A phenylalanine in a loop, close to a run of charged side chains, is the landmark of this site on the calponin-homology domain of cortexillin-1, an actin-bundling protein from Dictyostelium discoideum. The binder is a nanobody.

Target sequence: IVQEKAFTAWVNSVLDKRGEKISDVGKDLSDGVKLIFFLELISSKKFNKKYDFEPKARINMIQNVALALKFLDEELKIKVQGIGSEDFVDNNKKMILGFLWTLYRKYR

Starting nanobody: QLQLVESGGGLVQAGGSLRLSCTASGSANYMGWFRQGPGKEREFVAVIYWRDGSTYYVDSVKGRFTISRDNAKNTLYLQMNSLKSEDTAVYYCAAKYSHSDPYAYWGKGTRVTVSS

In silico complex, binder last:
Amino acid sequence: IVQEKAFTAWVNSVLDKRGEKISDVGKDLSDGVKLIFFLELISSKKFNKKYDFEPKARINMIQNVALALKFLDEELKIKVQGIGSEDFVDNNKKMILGFLWTLYRKYR
Amino acid sequence: QLQLVESGGGLVQAGGSLRLSCTASGSANYMGWFRQGPGKEREFVAVIYWRDGSTYYVDSVKGRFTISRDNAKNTLYLQMNSLKSEDTAVYYCAAKYSHSDPYAYWGKGTRVTVSS
Repeated sequence: IVQEKAFTAWVNSVLDKRGEKISDVGKDLSDGVKLIFFLELISSKKFNKKYDFEPKARINMIQNVALALKFLDEELKIKVQGIGSEDFVDNNKKMILGFLWTLYRKYR
Repeated sequence: QLQLVESGGGLVQAGGSLRLSCTASGSANYMGWFRQGPGKEREFVAVIYWRDGSTYYVDSVKGRFTISRDNAKNTLYLQMNSLKSEDTAVYYCAAKYSHSDPYAYWGKGTRVTVSS
């Protein structure tokens, strides 16, 4: 709970540069769009792959997150093990926090 | 009280082109187009992020529709090429300030009919 709030605050400090905000990192990265915004902002690299900006169906959310994880691996050269697209879409908080911890250590 | 007024709708034959306009009374970070076909729910078509001009489209219109803007006129455009019968809908201009906000500002819509 405390770690969720701390990571929510960190993500929001980054997203603020784009005028975006989330309430809870455990739930609010599930459609992949805010995750893509976040990765662009922390890396200063543009995300050039096409994704579903207004996803409604689960499969479209999974595809968005898969693109974000691919960007992380291929463009940003960051290896994050053990997490898949479904973990974000299904609000797997433990896996999401571990993911954010890896990024925090890299970009802090 | 952002106000949005669409124009440019009409009847067009399949394969044809049409350009919609939306004049805004003020600014928003995201301005775009939705459509509602007969008996269907309103669906996202395209949006432009006003700050940097980035554009986003639903897959069904990619390569055929182009969203653009004229900052001086506070006007949003939708160029629709290679029109198909399934593009028949009332097209709505819409706006919001952040991705997580709902689209809170809507025009009254402009009707596009694509005949075969």

All structures and binding effects here are computed, and none is measured. Numbering runs sequentially along each chain, not by an antibody scheme. Mutations are always in the nanobody, and each candidate is built on and compared with the working design, the best so far.

## Candidate 1: V47L, Y56R

Binder Val47 and Tyr56 both rest against that phenylalanine, target Phe53. Tyr56 also touches target Tyr51 and hydrogen-bonds to target Arg18. The pair is predicted to be severely damaging, leaving no reliable binding mode. Putting a positive charge near Arg18 in place of a ring is a plausible cause, though the larger leucine could also crowd Phe53.

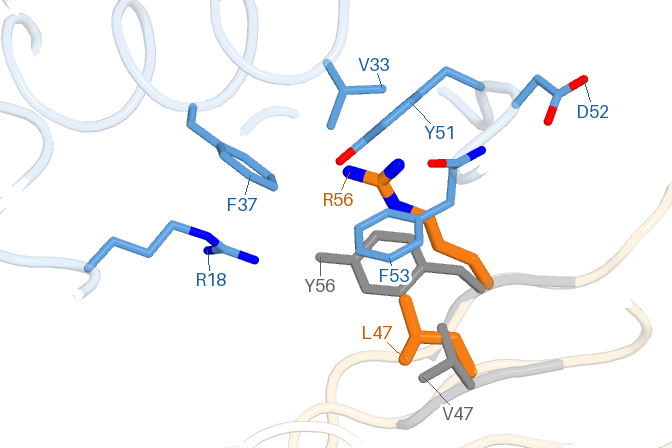
Y56R and V47L overlaid on the earlier pose near target Arg18, Tyr51 and Phe53, with old side chains gray, new ones orange and target residues blue. The close-ups each come from a single predicted structure, whose polar contacts are dashed; the discussion ignores those that don't recur across predictions.

## Candidate 2: Y49F, R51K, H99Y

Binder Tyr49 and Arg51 hydrogen-bond to the target backbone at Arg18 and Lys17, respectively. Binder His99 sits against target Val33, Phe37 and Phe53 and bonds to Lys34. The mutations are predicted to be tolerated, without gain, so the working design stays.

Phe49 still leans on Arg18, Lys51 only grazes the target, and Tyr99 keeps histidine's hydrophobic neighbors and backbone bonds. Several polar contacts disappear, suggesting that they are dispensable or that the new ring compensates.

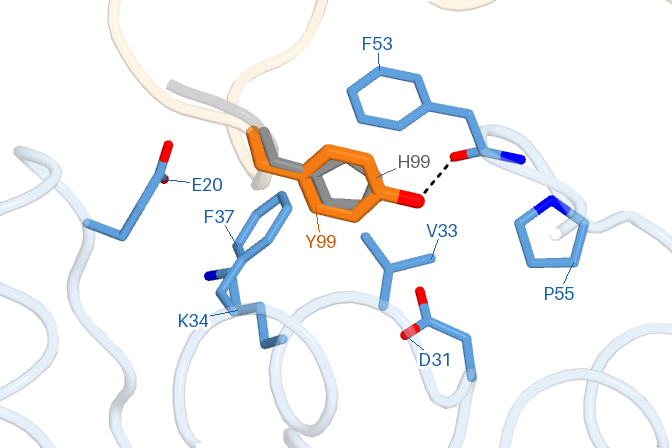
H99Y among target Val33, Lys34, Phe37 and Phe53.

## Candidate 3: S98D, Y103R

Binder Ser98 brushes target Gly19 and Glu20, while binder Tyr103 lies against target Glu54 and hydrogen-bonds to it. This candidate underperforms badly in silico, and no convincing complex forms. Aspartate may be repelled by Glu20, and losing the tyrosine may add to the cost.

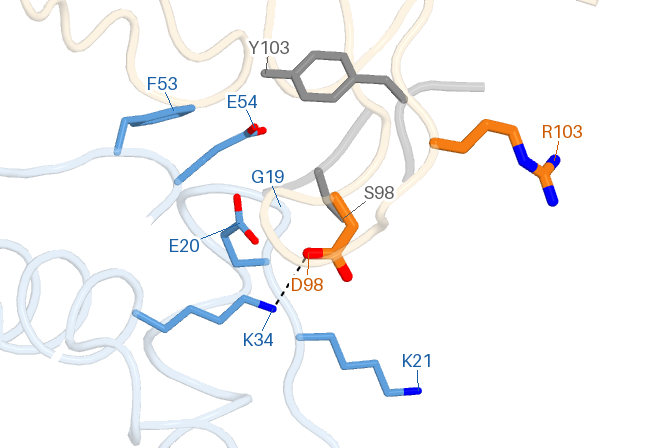
S98D and Y103R with target Gly19, Glu20 and Glu54.

## Candidate 4: S54R, H99W

Binder Ser54 just reaches target Lys46, and binder His99 occupies the target's Val33, Phe37 and Phe53 patch. Together the mutations are expected to reduce affinity sharply. The nanobody's placement becomes uncertain, perhaps because tryptophan is too bulky where tyrosine fits, or because arginine meets a like charge at Lys46.

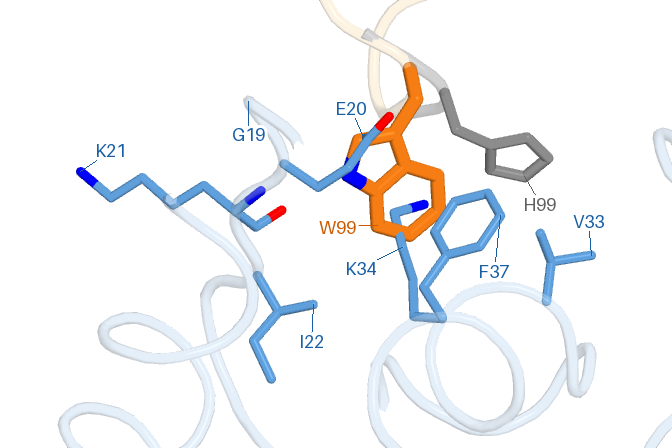
H99W overlaid on the earlier pose beside target Glu20, Val33, Lys34 and Phe37.

## Candidate 5: S98K, S100Y

Both binder serines make only glancing contact, Ser98 with target Gly19 and Glu20, and Ser100 with target Glu20, Lys21 and Lys34. Replacing them is predicted to be highly damaging. There is no trustworthy complex to inspect, but this binder loop may need small residues for its shape or clearance.

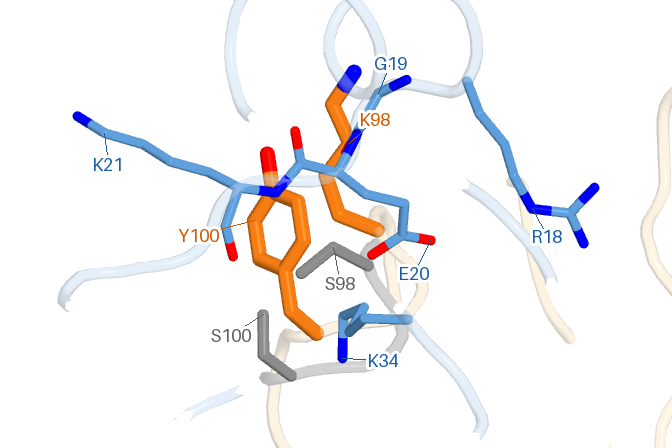
S100Y and S98K overlaid on the earlier pose near target Glu20, Lys21 and Lys34.

## Candidate 6: Y30E, S98Y, Y103H

Binder Tyr30 hydrogen-bonds to target Arg18 and Glu20 and touches Phe53. Ser98 skims target Glu20, and Tyr103 bonds to target Glu54. In silico, the combination underperforms by a wide margin and has no dependable pose. An acid near Glu20 or bulk at position 98 could be responsible.

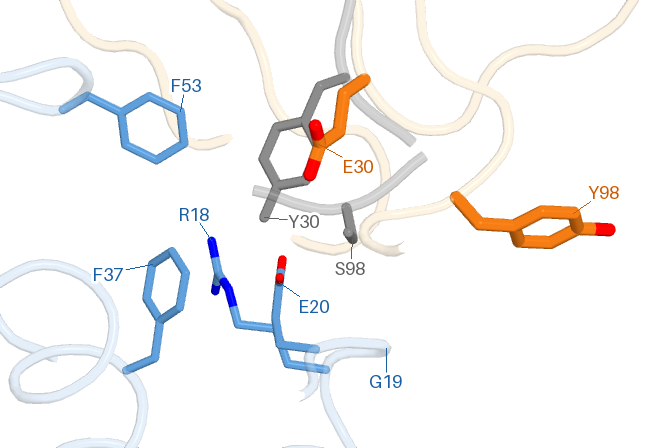
Y30E and S98Y overlaid on the earlier pose near target Arg18, Glu20 and Phe53.

## Candidate 7: K96R, H99R

Binder Lys96 forms a salt bridge with target Glu54, and binder His99 lies on the hydrophobic patch. The double mutation is expected to reduce affinity greatly, with no credible bound structure. H99R is the likelier cause, since it trades a ring for a long, charged chain, whereas K96R preserves charge.

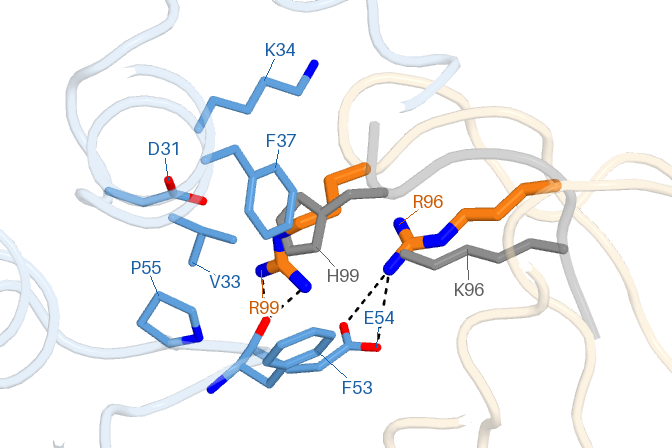
H99R and K96R with target Val33, Phe37, Phe53 and Glu54.

## Candidate 8: Y49F, R51K, K96R

Binder Tyr49 and Arg51 bond to the backbone of target Arg18 and Lys17, and Lys96 pairs with target Glu54. This set is predicted to be advantageous, and all three mutations enter the working design.

Phe49 loses its hydrogen bond but stays against Arg18, Lys51 keeps the Lys17 bond, and Arg96 keeps the salt bridge. Binder Ser54 gains a hydrogen bond to target Lys46. Arginine's broad, charged head may suit Glu54 better, although the contacts alone do not explain the gain.

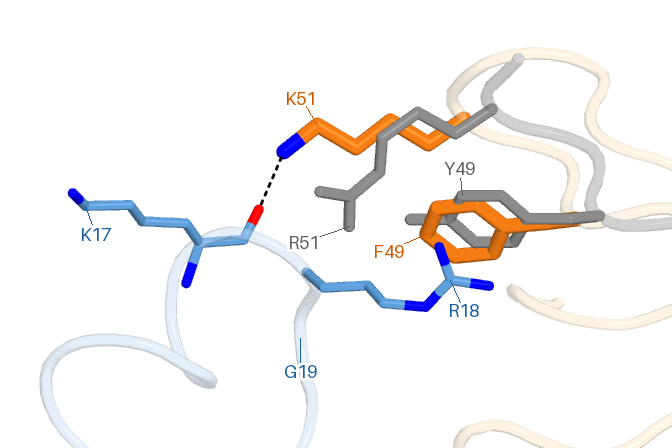
R51K and Y49F beside target Lys17, Arg18 and Gly19.

## Candidate 9: Y30D, V47W

Binder Tyr30 and Val47 both touch target Phe53, and Tyr30 also bonds to target Arg18 and Glu20. The candidate heavily underperforms the new working design in silico and cannot be placed with confidence. As in candidates 1 and 6, extra bulk at position 47 or an acid at position 30 may be to blame.

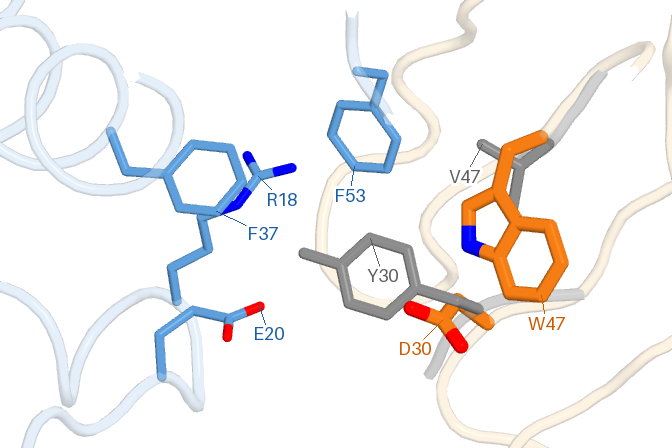
Y30D and V47W overlaid on the earlier pose near target Arg18, Glu20, Phe37 and Phe53.

## Candidate 10: F49Y, K51R

Binder Phe49, against target Arg18, and Lys51, bonded to the backbone of target Lys17, return to their starting identities. The reversal is predicted to be tolerated, with essentially no change, so the working design keeps Phe49 and Lys51.

Tyr49 regains its backbone bond, while binder Ser54 loses its bond to target Lys46. Only K96R separates this candidate from the start, which points to it as the source of the gain in candidate 8.

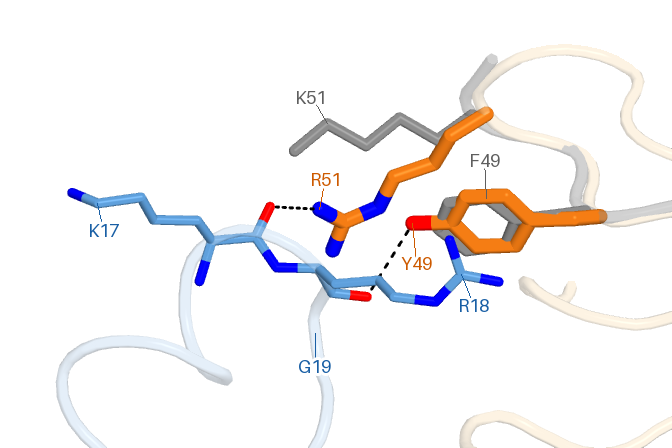
K51R and F49Y beside target Lys17, Arg18 and Gly19.

## Candidate 11: N29T, S54D, Y103R

Binder Asn29 has no stable target contact, Ser54 bonds to target Lys46, and Tyr103 bonds to target Glu54. These mutations are expected to reduce affinity.

The nanobody shifts. Thr29 meets target Gly19, and Asp54 forms salt bridges with target Arg18 and Lys46 but sits near the like-charged Glu40. Arg103 finds no steady partner, and binder Tyr30 and Tyr56 lose their bonds to Arg18. The losses and repulsion seem to outweigh the new bridges.

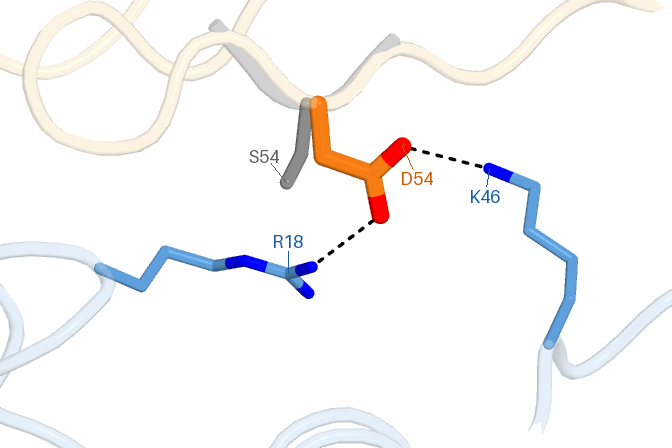
S54D near target Arg18 and Lys46, with the old binder overlaid on the new pose.

## Candidate 12: Y30L, S54Y

Binder Tyr30 engages target Arg18, Glu20 and Phe53, while Ser54 hydrogen-bonds to target Lys46. This candidate far outperforms the working design in silico and replaces it.

Tyr54 lies against target Arg18, Phe37 and Glu40 and hydrogen-bonds to target Tyr51, whereas Leu30 makes little contact. Binder Phe49 now reaches target Glu20 and Phe37, and binder Asn29 bonds to the Arg18 backbone, though binder Tyr56 loses its Arg18 bond. The new ring probably helps by covering more surface, but leucine may permit the rearrangement, so neither earns sole credit.

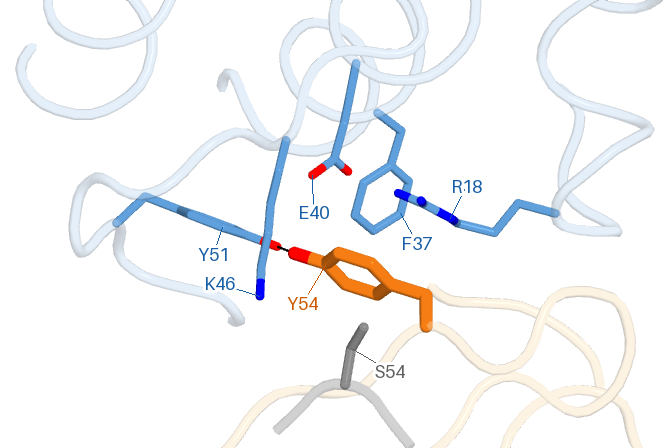
S54Y among target Arg18, Phe37, Glu40, Lys46 and Tyr51.

## Candidate 13: D52P, Y97H, S98T

Binder Asp52 forms a salt bridge with target Arg18, Tyr97 has no lasting target contact, and Ser98 grazes target Glu20. The trio is predicted to be very damaging, and no reliable complex emerges. Proline removes the bridging charge and may distort its loop, though the other mutations could contribute.

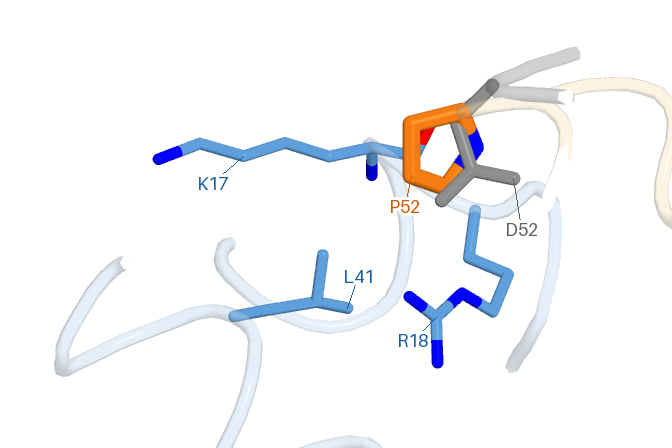
D52P overlaid on the earlier pose near target Lys17, Arg18 and Leu41.

## Candidate 14: F49Y, Y56M

Binder Phe49 sits among target Arg18, Glu20, Phe37 and Phe53. Binder Tyr56 touches target Tyr51 and Phe53 and hydrogen-bonds to target Lys50 and the Tyr51 backbone. Changing both is expected to reduce affinity steeply.

Tyr49 adds a bond to Glu20, while Met56 keeps the packing but loses the hydrogen bonds. Binder Tyr57 also lets go of Lys50. Y56M looks the likelier cause, but position 49 has gained neighbors since candidate 10 and may no longer accommodate a hydroxyl.

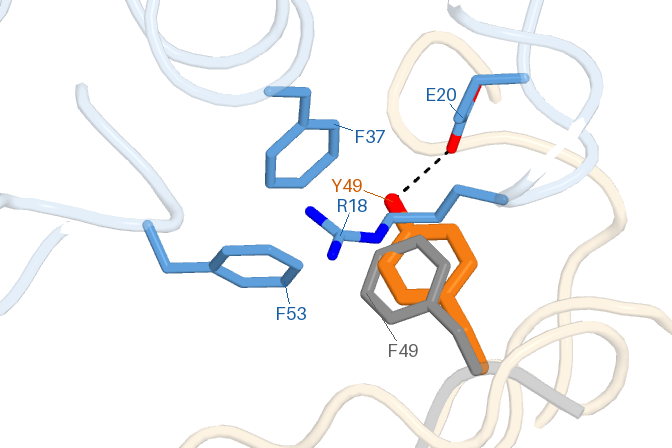
F49Y among target Arg18, Glu20, Phe37 and Phe53.

## Candidate 15: Y54S, S100K

Binder Tyr54 covers target Arg18, Phe37 and Glu40, and Ser100 now hydrogen-bonds to target Lys34. The pair underperforms drastically in silico, leaving the pose unresolved. Serine presumably gives up the ring's packing, and lysine may be repelled by Lys34.

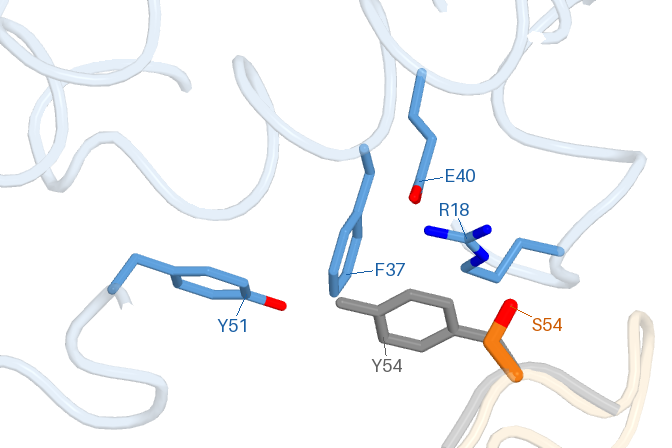
Y54S overlaid on the earlier pose near target Arg18, Phe37, Glu40 and Tyr51.

## Candidate 16: K51E, Y54D, Y97R

Binder Lys51 now forms a salt bridge with target Asp16, Tyr54 lies against target Glu40 and Phe37, and Tyr97 lacks a steady target partner. These mutations are predicted to be strongly damaging. No dependable structure results, but each new acid would face a target acid, making repulsion a reasonable guess.

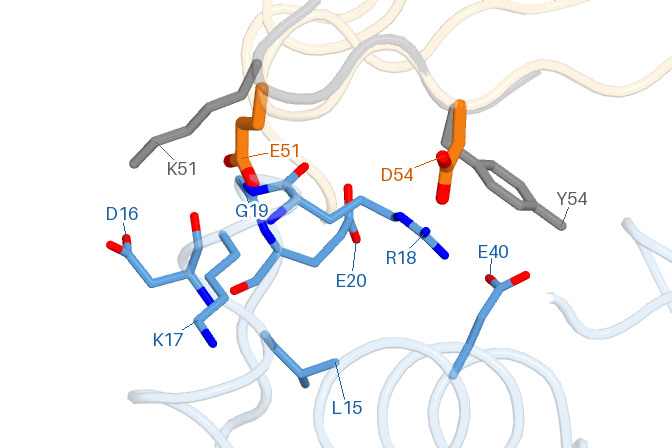
K51E and Y54D overlaid on the earlier pose near target Asp16, Arg18 and Glu40.

## Candidate 17: Y54E, H99M

Binder Tyr54 contacts target Arg18, Phe37, Glu40 and Tyr51, while binder His99 rests on target Val33 and Phe53. Swapping both rings out is expected to reduce affinity severely, and the binding mode becomes uncertain. Flexible chains probably replace the rings poorly, and the glutamate would sit near Glu40.

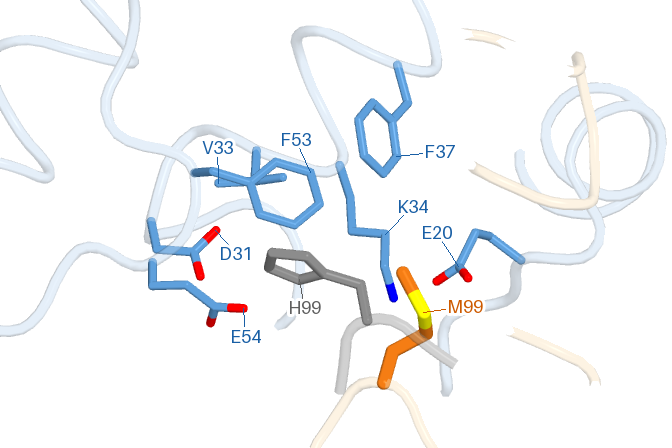
H99M overlaid on the earlier pose near target Glu20, Val33, Phe37 and Phe53.

## What this target wants

The best design overall is candidate 12, which carries Y30L, Y49F, R51K, S54Y and K96R and far outperforms the start in silico, with a confidently modelled interface.

Final nanobody: QLQLVESGGGLVQAGGSLRLSCTASGSANLMGWFRQGPGKEREFVAVIFWKDGYTYYVDSVKGRFTISRDNAKNTLYLQMNSLKSEDTAVYYCAARYSHSDPYAYWGKGTRVTVSS

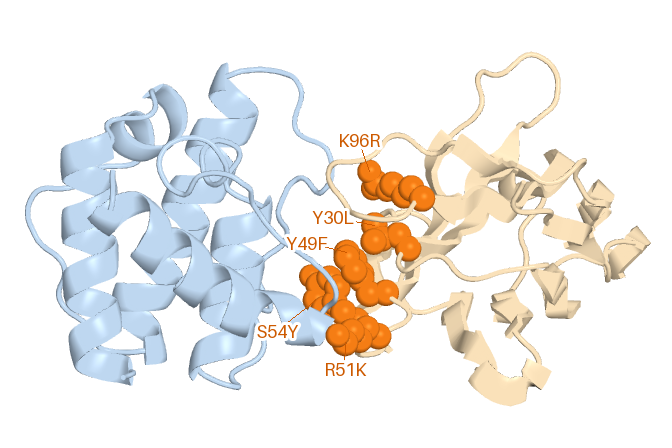
The final complex, with the target pale blue, the binder pale orange and side chains that differ from the start as orange spheres.

The predictions favor rings over the target surface formed by Arg18, Val33, Phe37, Tyr51 and Phe53. The binder supplies them with Phe49, Tyr54, Tyr56 and His99, and tyrosine also appears acceptable at 99 in the starting interface. Around this core they favor complementary charges: binder Lys51, Asp52, Asp59 and Arg96 pair with target Asp16, Arg18, Lys50 and Glu54, respectively.

What to avoid is less certain, because every candidate combines mutations. The predictions lean against acids at binder positions 30, 51 and 54, proline at 52, tryptophan at 99, and losing the ring at 56, 99 or 103. They favor keeping the small side chains of binder Val47, Ser98 and Ser100.